Designing a helical minibinder for a sigma-70 region 4 protein

A surface that mixes hydrophobic and charged side chains poses a double problem: a binder must cover the nonpolar groups without stranding charges away from water or a partner. Here that surface belonged to an RNA polymerase sigma-70 region 4 domain-containing protein from Sporosarcina sp. P17b. All structures and effects described came from computation, not from experiment.

Target sequence: MNFLIDYWELQEEITVLEIDLKQMRLNSIDNPDIRKLEKYIAAKKNDEADFLELISKFKGIESRVLKLKYIDGLSLEQVAHSLNCGSGYIQKVHADLIGAMKNKYRGELSEFVDWRLSKITQ

Starting binder: MSLKEIEEQLKSLLEDVEASPDDISSSALESLISRLKSSVKSVDDYLENMDDEEGSEEEDDIFVMLLFSIMSSIRRIERLLIMHKANHQ

In silico complex, binder last:
Amino acid sequence: MNFLIDYWELQEEITVLEIDLKQMRLNSIDNPDIRKLEKYIAAKKNDEADFLELISKFKGIESRVLKLKYIDGLSLEQVAHSLNCGSGYIQKVHADLIGAMKNKYRGELSEFVDWRLSKITQ
Amino acid sequence: MSLKEIEEQLKSLLEDVEASPDDISSSALESLISRLKSSVKSVDDYLENMDDEEGSEEEDDIFVMLLFSIMSSIRRIERLLIMHKANHQ
């Protein structure tokens, strides 16, 4: 669970920074801060790549299962093969993670989306 | 509404959001937001009406991909909102 949340938070930060860059370019009349922001965004994208590489090497089984299945597109059998784990064990890890996701968002997803979108319209 | 039908709605929404120009009109942007909220409400209804019994593997996969699609749609619509505000101030 925390892996997907941490990954999504980093992706959100990069997206916001890229939007800020576009706004500065639209308003700029030769602004050196544009180059500073470009370098900052590039550093954040490098952090993203390092984060994914580090997670793939040192994360717990849960994060690796979710990445391999939903980001890399592997079946649970292929995930078990890649991780040198029993297929039944991986199926249980996956089922437990799905249950946790469903419980986390039960009755709250619409409020979460409304909250996220309201941050920008302010 | 089934999870598969919701998935089809979100795929179409994401394609339309990705194709949207930076100078999107207010009515087009409001339409995208309304479509996102409608799909999200459908997922909420699914989760509230879900029994505590295990879902099928296919339904669970669709659910996770719906969460990914919702988060991606939010980020891209946030981008459009910021650009729209900047273009009209």
């Amino acid at each position: 669970m925390n892996f997907l949340i941490d990954y999504w938070e980093l992706q959100e930060e990069i997206t916001v920074l890229e939007i800020d860059l576009k706004q500065m370019r639209l308003n700029s009349i030769d602004n050196p801060d544009i180059r500073k922001l470009e370098k900052y965004i590039a550093a954040k994208k490098n952090d993203e790549a390092d984060f994914l590489e580090l997670i793939s090497k040192f994360k717990g089984i849960e994060s690796r299962v979710l990445k391999l299945k939903y980001i890399d597109g592997l079946s649970l059998e292929q995930v078990a093969h890649s991780l040198n784990c029993g297929s039944g064990y991986i199926q249980k890890v996956h089922a437990d993670l799905i249950g946790a996701m469903k419980n986390k968002y039960r009755g709250e997803l619409s409020e979460f989306v409304d909250w996220r979108l309201s941050k920008i319209t302010q | 509404m089934s999870l598969k039908e919701i998935e089809e709605q979100l795929k179409s929404l994401l394609e339309d959001v990705e194709a949207s120009p930076d100078d999107i009109s207010s009515s087009a942007l409001e339409s995208l937001i309304s479509r996102l909220k409608s799909s999200v409400k459908s997922v909420d209804d699914y989760l509230e009406n879900m029994d505590d019994e295990e879902g099928s593997e296919e339904e669970d996969d669709i659910f996770v991909m719906l969460l990914f699609s919702i988060m991606s749609s939010i980020r891209r619509i946030e981008r459009l909102l910021i650009m729209h505000k900047a273009n009209h101030q």

The 89-residue binder used its second and third helices and the loop between them to meet a site running from target Lys69 and Tyr70 to the C-terminal helices. Each candidate was made from, and compared with, the best design so far, called the template.

The candidate L36R/F68L/L81S was strongly disfavored by the calculation, and no reliable complex emerged. Binder Leu36 had rested on target Val113 and Leu81 on target Ile120 and Thr121, while Phe68 only grazed target Tyr70. A charge and a short hydroxyl side chain may have covered these nonpolar spots poorly.

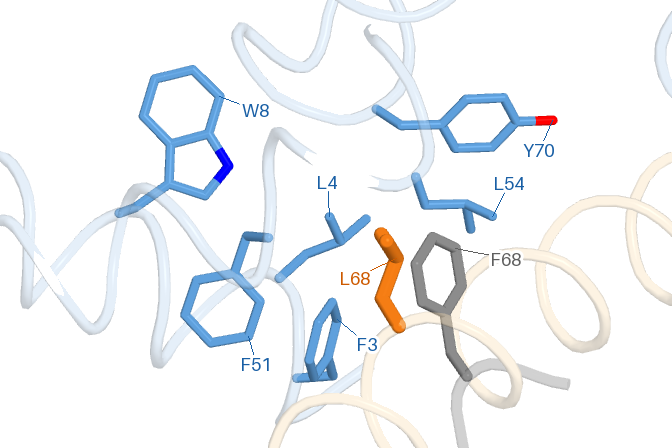
F68L near target Trp8, Phe51 and Tyr70, with the old side chain gray, the new one orange and target residues blue. Dashes in these pictures mark polar contacts in a single prediction; a bond that most other predictions lack is treated as absent in the text.

Predicted binding was reduced by V40Y/D61V/I82S. Binder Tyr40 kept valine's contacts and added a hydrogen bond to target Asp114. However, Val61 could not reproduce aspartate's salt bridge to target Lys69 or its hydrogen bond to Tyr70, and Ser82 scarcely reached target Ile120. These losses probably outweighed the gain.

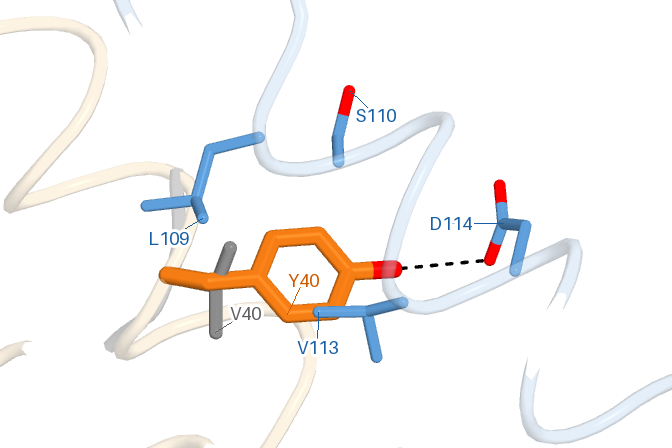
V40Y with target Leu109, Ser110, Val113 and Asp114, the old binder overlaid on the new pose.

L36F/D60Y left predicted binding about unchanged. The larger binder Phe36 reached target Leu117 as well as Val113. Tyr60 lay against target His94, Ala95 and Ile98 but gave up aspartate's salt bridge to Lys102. Gains and losses may have canceled, and the template was kept.

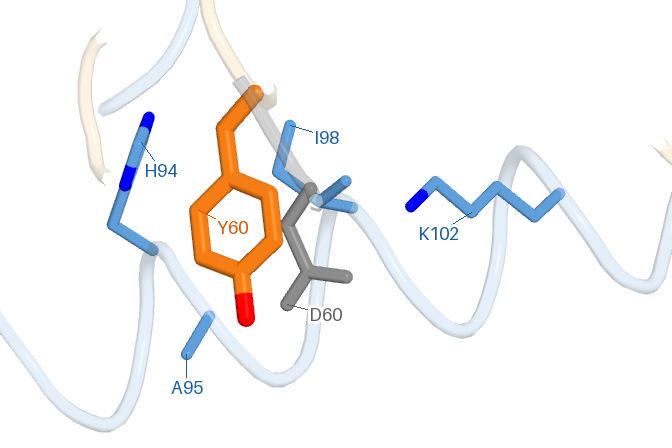
D60Y with target His94, Ala95, Ile98 and Lys102.

V40F/Y46R/F68M was computed to be unfavorable. The binder shifted, and its Phe40 touched only target Val113, where valine had also met Leu109 and Ser110. Position 46 had no lasting contact before or after, and Met68 merely brushed target Phe51 and Leu54. The ring at 40 may have fitted less snugly than valine.

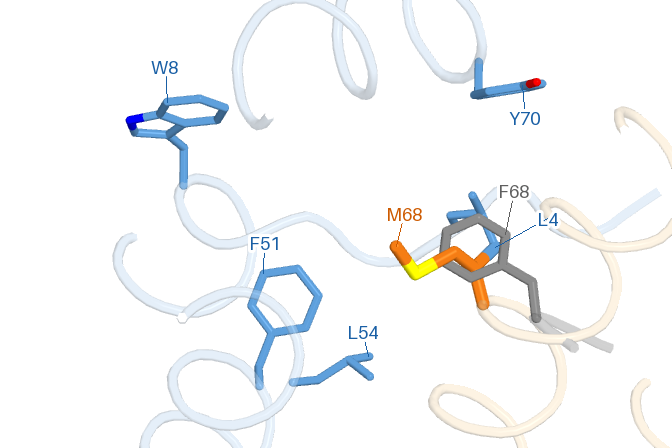
F68M near target Trp8, Phe51, Leu54 and Tyr70.

E78W/R79M was expected to be a much weaker binder and had no dependable pose. Glu78, on the binder's third helix, had paired with target Arg116 and touched Ile120, whereas Arg79 had no steady partner. Exchanging that ion pair for a bulky neutral ring was the likelier cause.

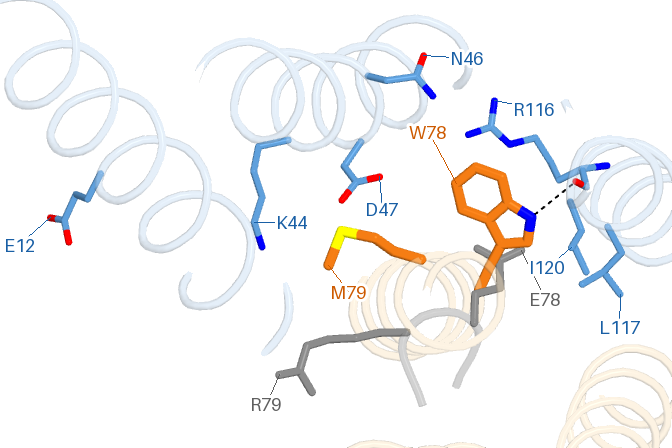
E78W/R79M with target Glu12, Arg116, Leu117 and Ile120.

The calculation was essentially indifferent to E48Q/I77L. Binder Gln48 loosened glutamate's contact with target Gly107, and Leu77, like isoleucine, only skimmed target Leu117. Both edits were conservative and affected light contacts, which may explain the tolerance. Neither was kept.

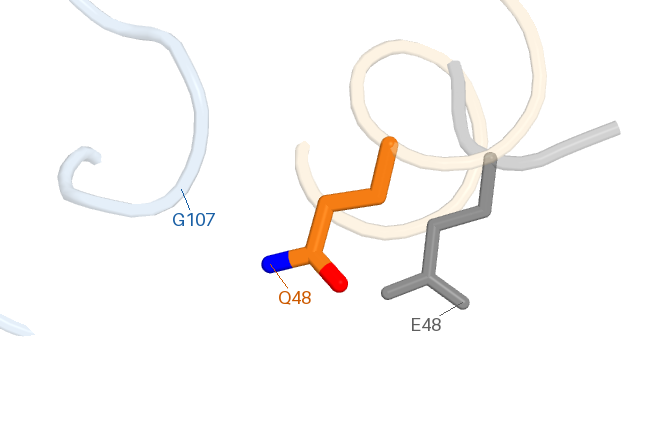
E48Q beside target Gly107.

With Y46D/F63Q, predicted binding fell sharply and no credible complex was found. Binder Tyr46 had no stable target contact, but Phe63 had lain on target Met101 and Lys102. Glutamine would cover their nonpolar chains less well, although aspartate at 46 might also have unsettled the binder's second helix.

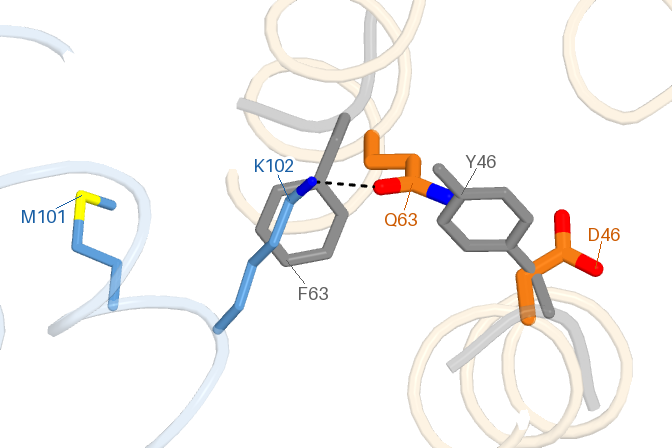
Y46D/F63Q with target Met101 and Lys102.

The calculation disfavored D52E/I74W, which could not be placed with confidence. Asp52 in the binder's loop had paired with target Arg106, and Ile74 had sat against target Val113 and Arg116. Since glutamate preserved the charge, crowding by tryptophan seemed the more plausible problem.

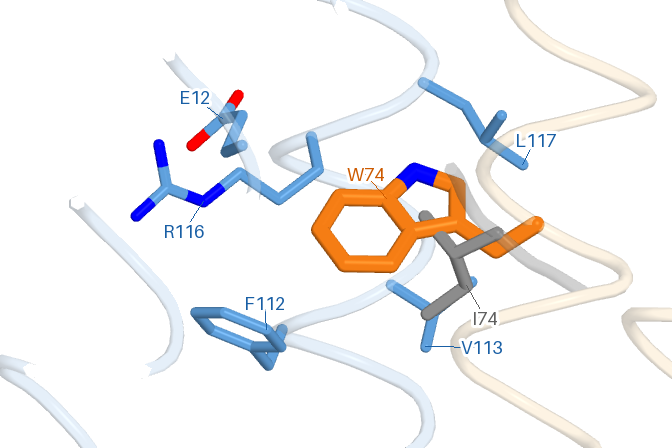
I74W with target Phe112, Val113, Arg116 and Leu117.

For M50Y/F68V, predicted binding was much the same. Tyr50 in the binder's loop kept methionine's contact with target Lys102 and added a hydrogen bond, while Val68 lost the faint touch on target Tyr70. Phe68 apparently contributed little in this template, which was retained.

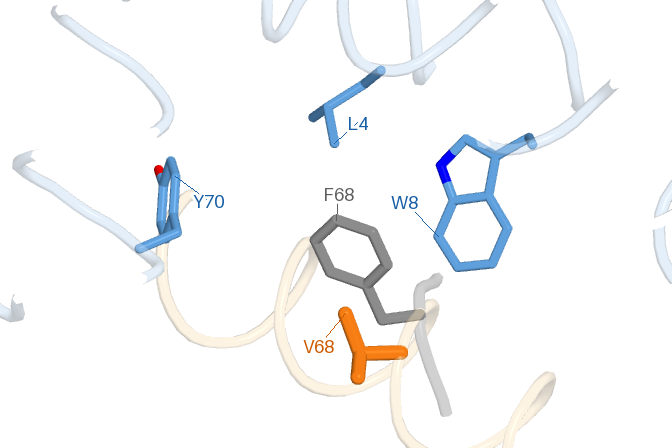
F68V near target Leu4, Trp8 and Tyr70.

V40M/D44L/A86Q gave a weaker predicted binder. Binder Asp44 had hydrogen-bonded to target Ser110 and to the backbone of Leu109 and Ser110, which leucine's side chain cannot do. The pose moved, Met40 slid toward target Phe112 and Leu117, and salt bridges to target Asp114 and Lys102 broke. Position 86 stayed clear of the target. Asp44 may have helped hold the second helix in register.

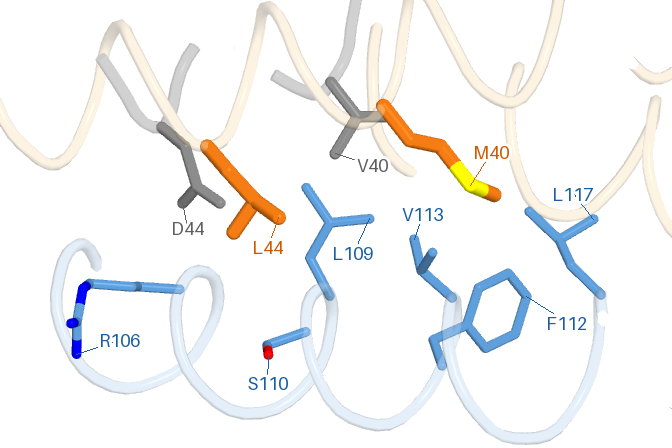
V40M/D44L with target Leu109, Ser110, Phe112 and Leu117, the old binder overlaid on the new pose.

E18K/D60Y/L66V was favored by the calculation and became the template. Binder Tyr60 again traded the salt bridge with target Lys102 for packing on His94, Ala95 and Ile98, and binder Glu57 reached target Leu76. Positions 18 and 66 had no steady target contacts. Because D60Y had brought no gain alongside L36F, the contacts did not fully explain the improvement.

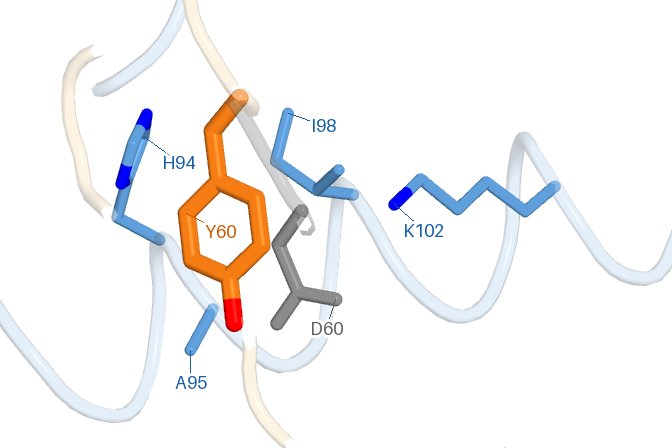
D60Y against target His94, Ala95 and Ile98, with Lys102 also shown.

V64D/E78R was computed to be highly unfavorable, with no trustworthy pose. Binder Val64 had packed on target Tyr70, and Glu78 had paired with target Arg116. One edit put a charge into a hydrophobic contact and the other set arginine against arginine, so either could have been responsible.

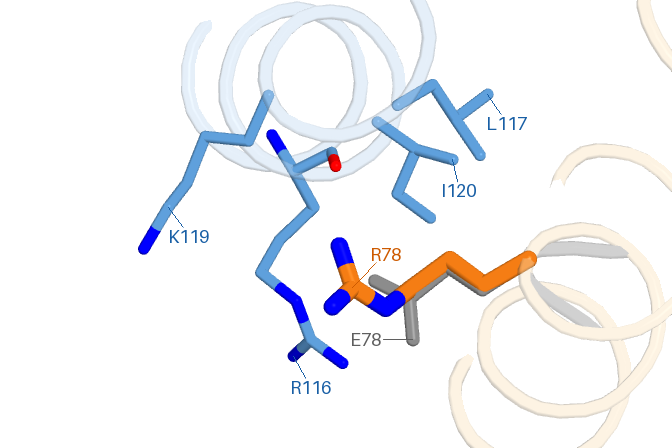
E78R with target Arg116, Lys119 and Ile120, the variant overlaid on the earlier pose.

Predicted binding dropped steeply for L36N/L47D, and the complex was no longer well defined. On the binder's second helix, Leu36 had covered target Val113, and Leu47 had nestled among target Lys102, Tyr105 and Arg106. Aspartate might seem suited to those basic neighbors, but leucine was probably using their hydrocarbon portions.

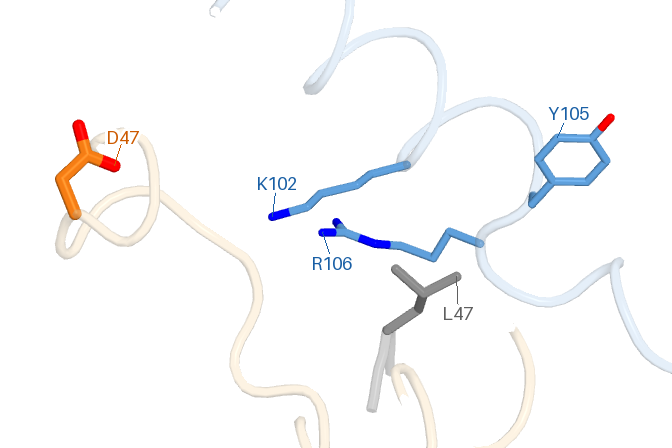
L47D with target Lys102, Tyr105 and Arg106, the variant overlaid on the earlier pose.

The calculation strongly disfavored E48K/E59I, which also lacked a reliable pose. Binder Glu48 had hydrogen-bonded to the backbone of target Gly107, while Glu59 had no steady contact. Removing the charge at 48 had been tolerated earlier, so reversing it near target Arg106, or shedding two acids beside a basic patch, may have mattered more.

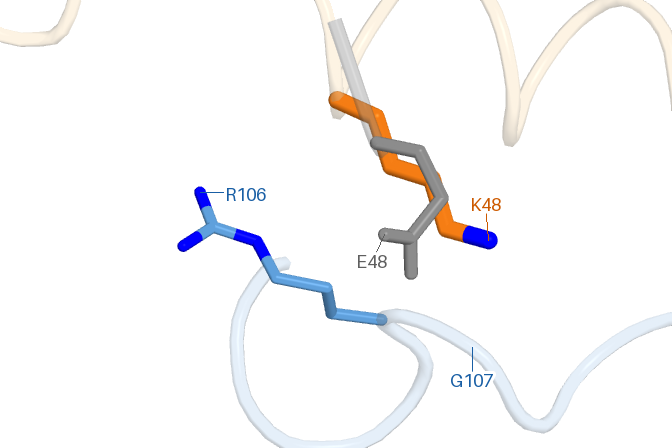
E48K with target Arg106 and Gly107, the variant overlaid on the earlier pose.

R75Y/L81Q improved predicted binding and was carried forward. Binder Arg75 had bonded to target Asn46 and Asp50, whereas Tyr75 lay along Glu12, Glu13 and Val16 of the target's first helix. Binder Ser72 and Arg76 also engaged target Glu12, and Phe68 met target Trp8. Gln81 kept leucine's packing on target Ile120 and Thr121 and added a hydrogen bond to the Leu117 backbone, suggesting that a polar group could serve there if the side chain was long enough. The two edits' shares could not be separated.

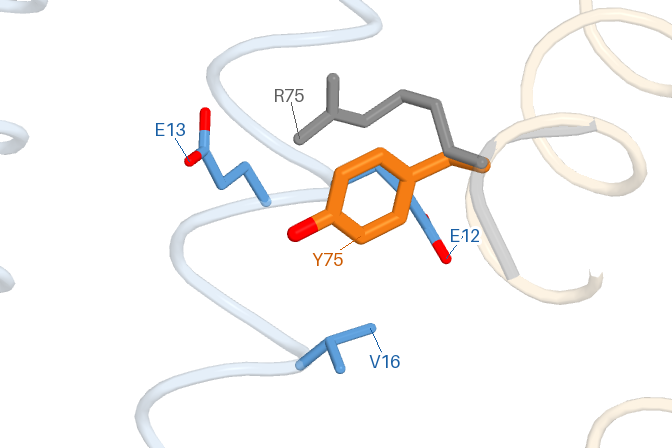
R75Y with target Glu12, Glu13 and Val16, the old binder overlaid on the new pose.

V64I/I74Y was expected to bind far more weakly. Binder Ile64 kept target Tyr70 but exchanged Trp8 for Ile98 and Met101, and Tyr74 moved off target Val113 toward Leu117. Binder Met71 lost target Phe112, and the salt bridge from Lys37 to target Asp114 broke. The added bulk seemed to disturb neighboring contacts.

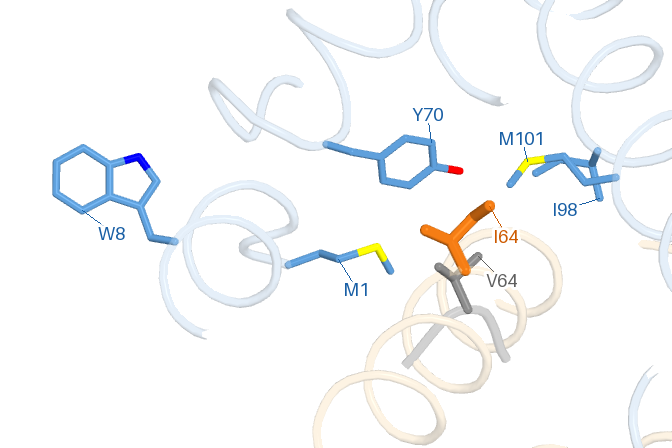
V64I with target Trp8, Tyr70, Ile98 and Met101.

L47Y/I74K greatly reduced predicted binding, leaving no convincing complex. Tyrosine may have been too large for binder Leu47's place among target Lys102, Tyr105 and Arg106. Lysine replaced binder Ile74's nonpolar contact with a positive charge beside target Arg116.

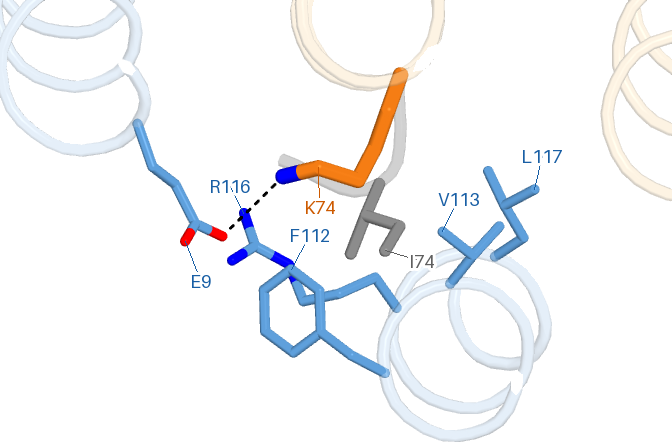
I74K with target Phe112, Val113 and Arg116.

L36F/M50E was computed to be favorable and became the template. Binder Phe36 again spanned target Val113 and Leu117. In the loop, Glu50 kept methionine's packing on target Lys102 and formed salt bridges with both Lys102 and Arg106. It plausibly supplied the acidic partner that Lys102 had lost through D60Y, although neither edit was tested alone.

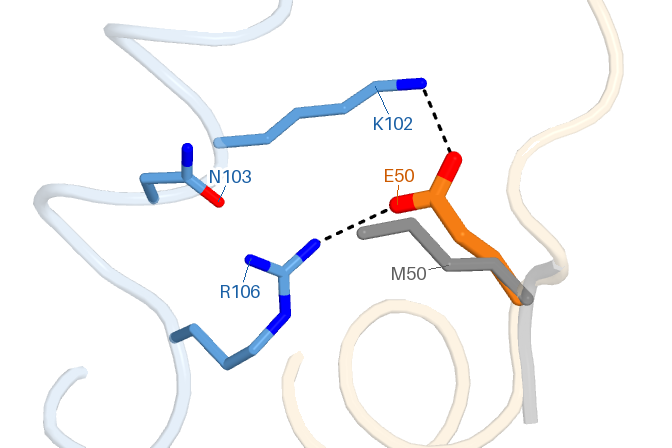
M50E with target Lys102, Asn103 and Arg106.

This candidate was the best overall. It carried E18K/L36F/M50E/D60Y/L66V/R75Y/L81Q, had a confidently modeled interface, and was predicted to bind far better than the starting design.

Final binder: MSLKEIEEQLKSLLEDVKASPDDISSSALESLISRFKSSVKSVDDYLENEDDEEGSEEEYDIFVMVLFSIMSSIYRIERLQIMHKANHQ

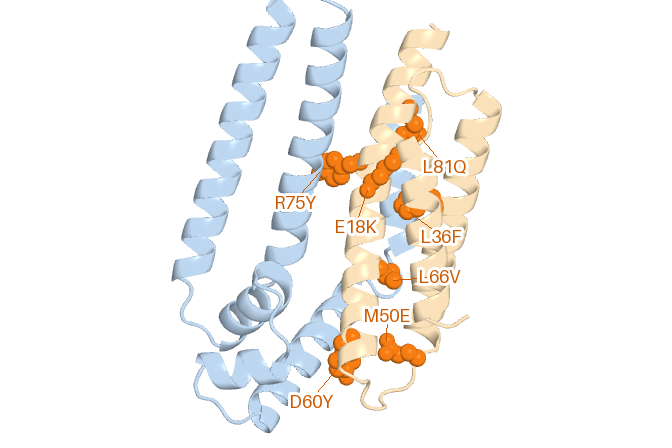
The final complex, with the target pale blue, the binder pale orange and side chains that differ from the start as orange spheres.

Edits always came in groups, so preferences at single positions remained inferences. The predictions favored a closely fitted hydrophobic center on target Trp8, Tyr70, Met101, Tyr105, Leu109, Phe112 and Val113, supplied by binder Val40, Leu47, Phe63, Val64, Met71 and Ile74. Rings were accommodated farther out: binder Phe36 by target Leu117, Tyr60 by target Ile98 and Tyr75 on the target's first helix. Binder position 81 suited glutamine, which could both pack and hydrogen-bond.

Around this center, the predictions favored acids at binder positions 50, 61 and 78, facing target Lys102 and Arg106, Lys69, and Arg116 respectively, with binder Asp44 bonded to the target backbone and Lys37 paired with target Asp114. They argued against larger side chains at binder positions 40, 47, 64 and 74, polar or charged ones at 36, 47, 63, 64 and 74, and positive charges at 48 and 78, close to the target's arginines.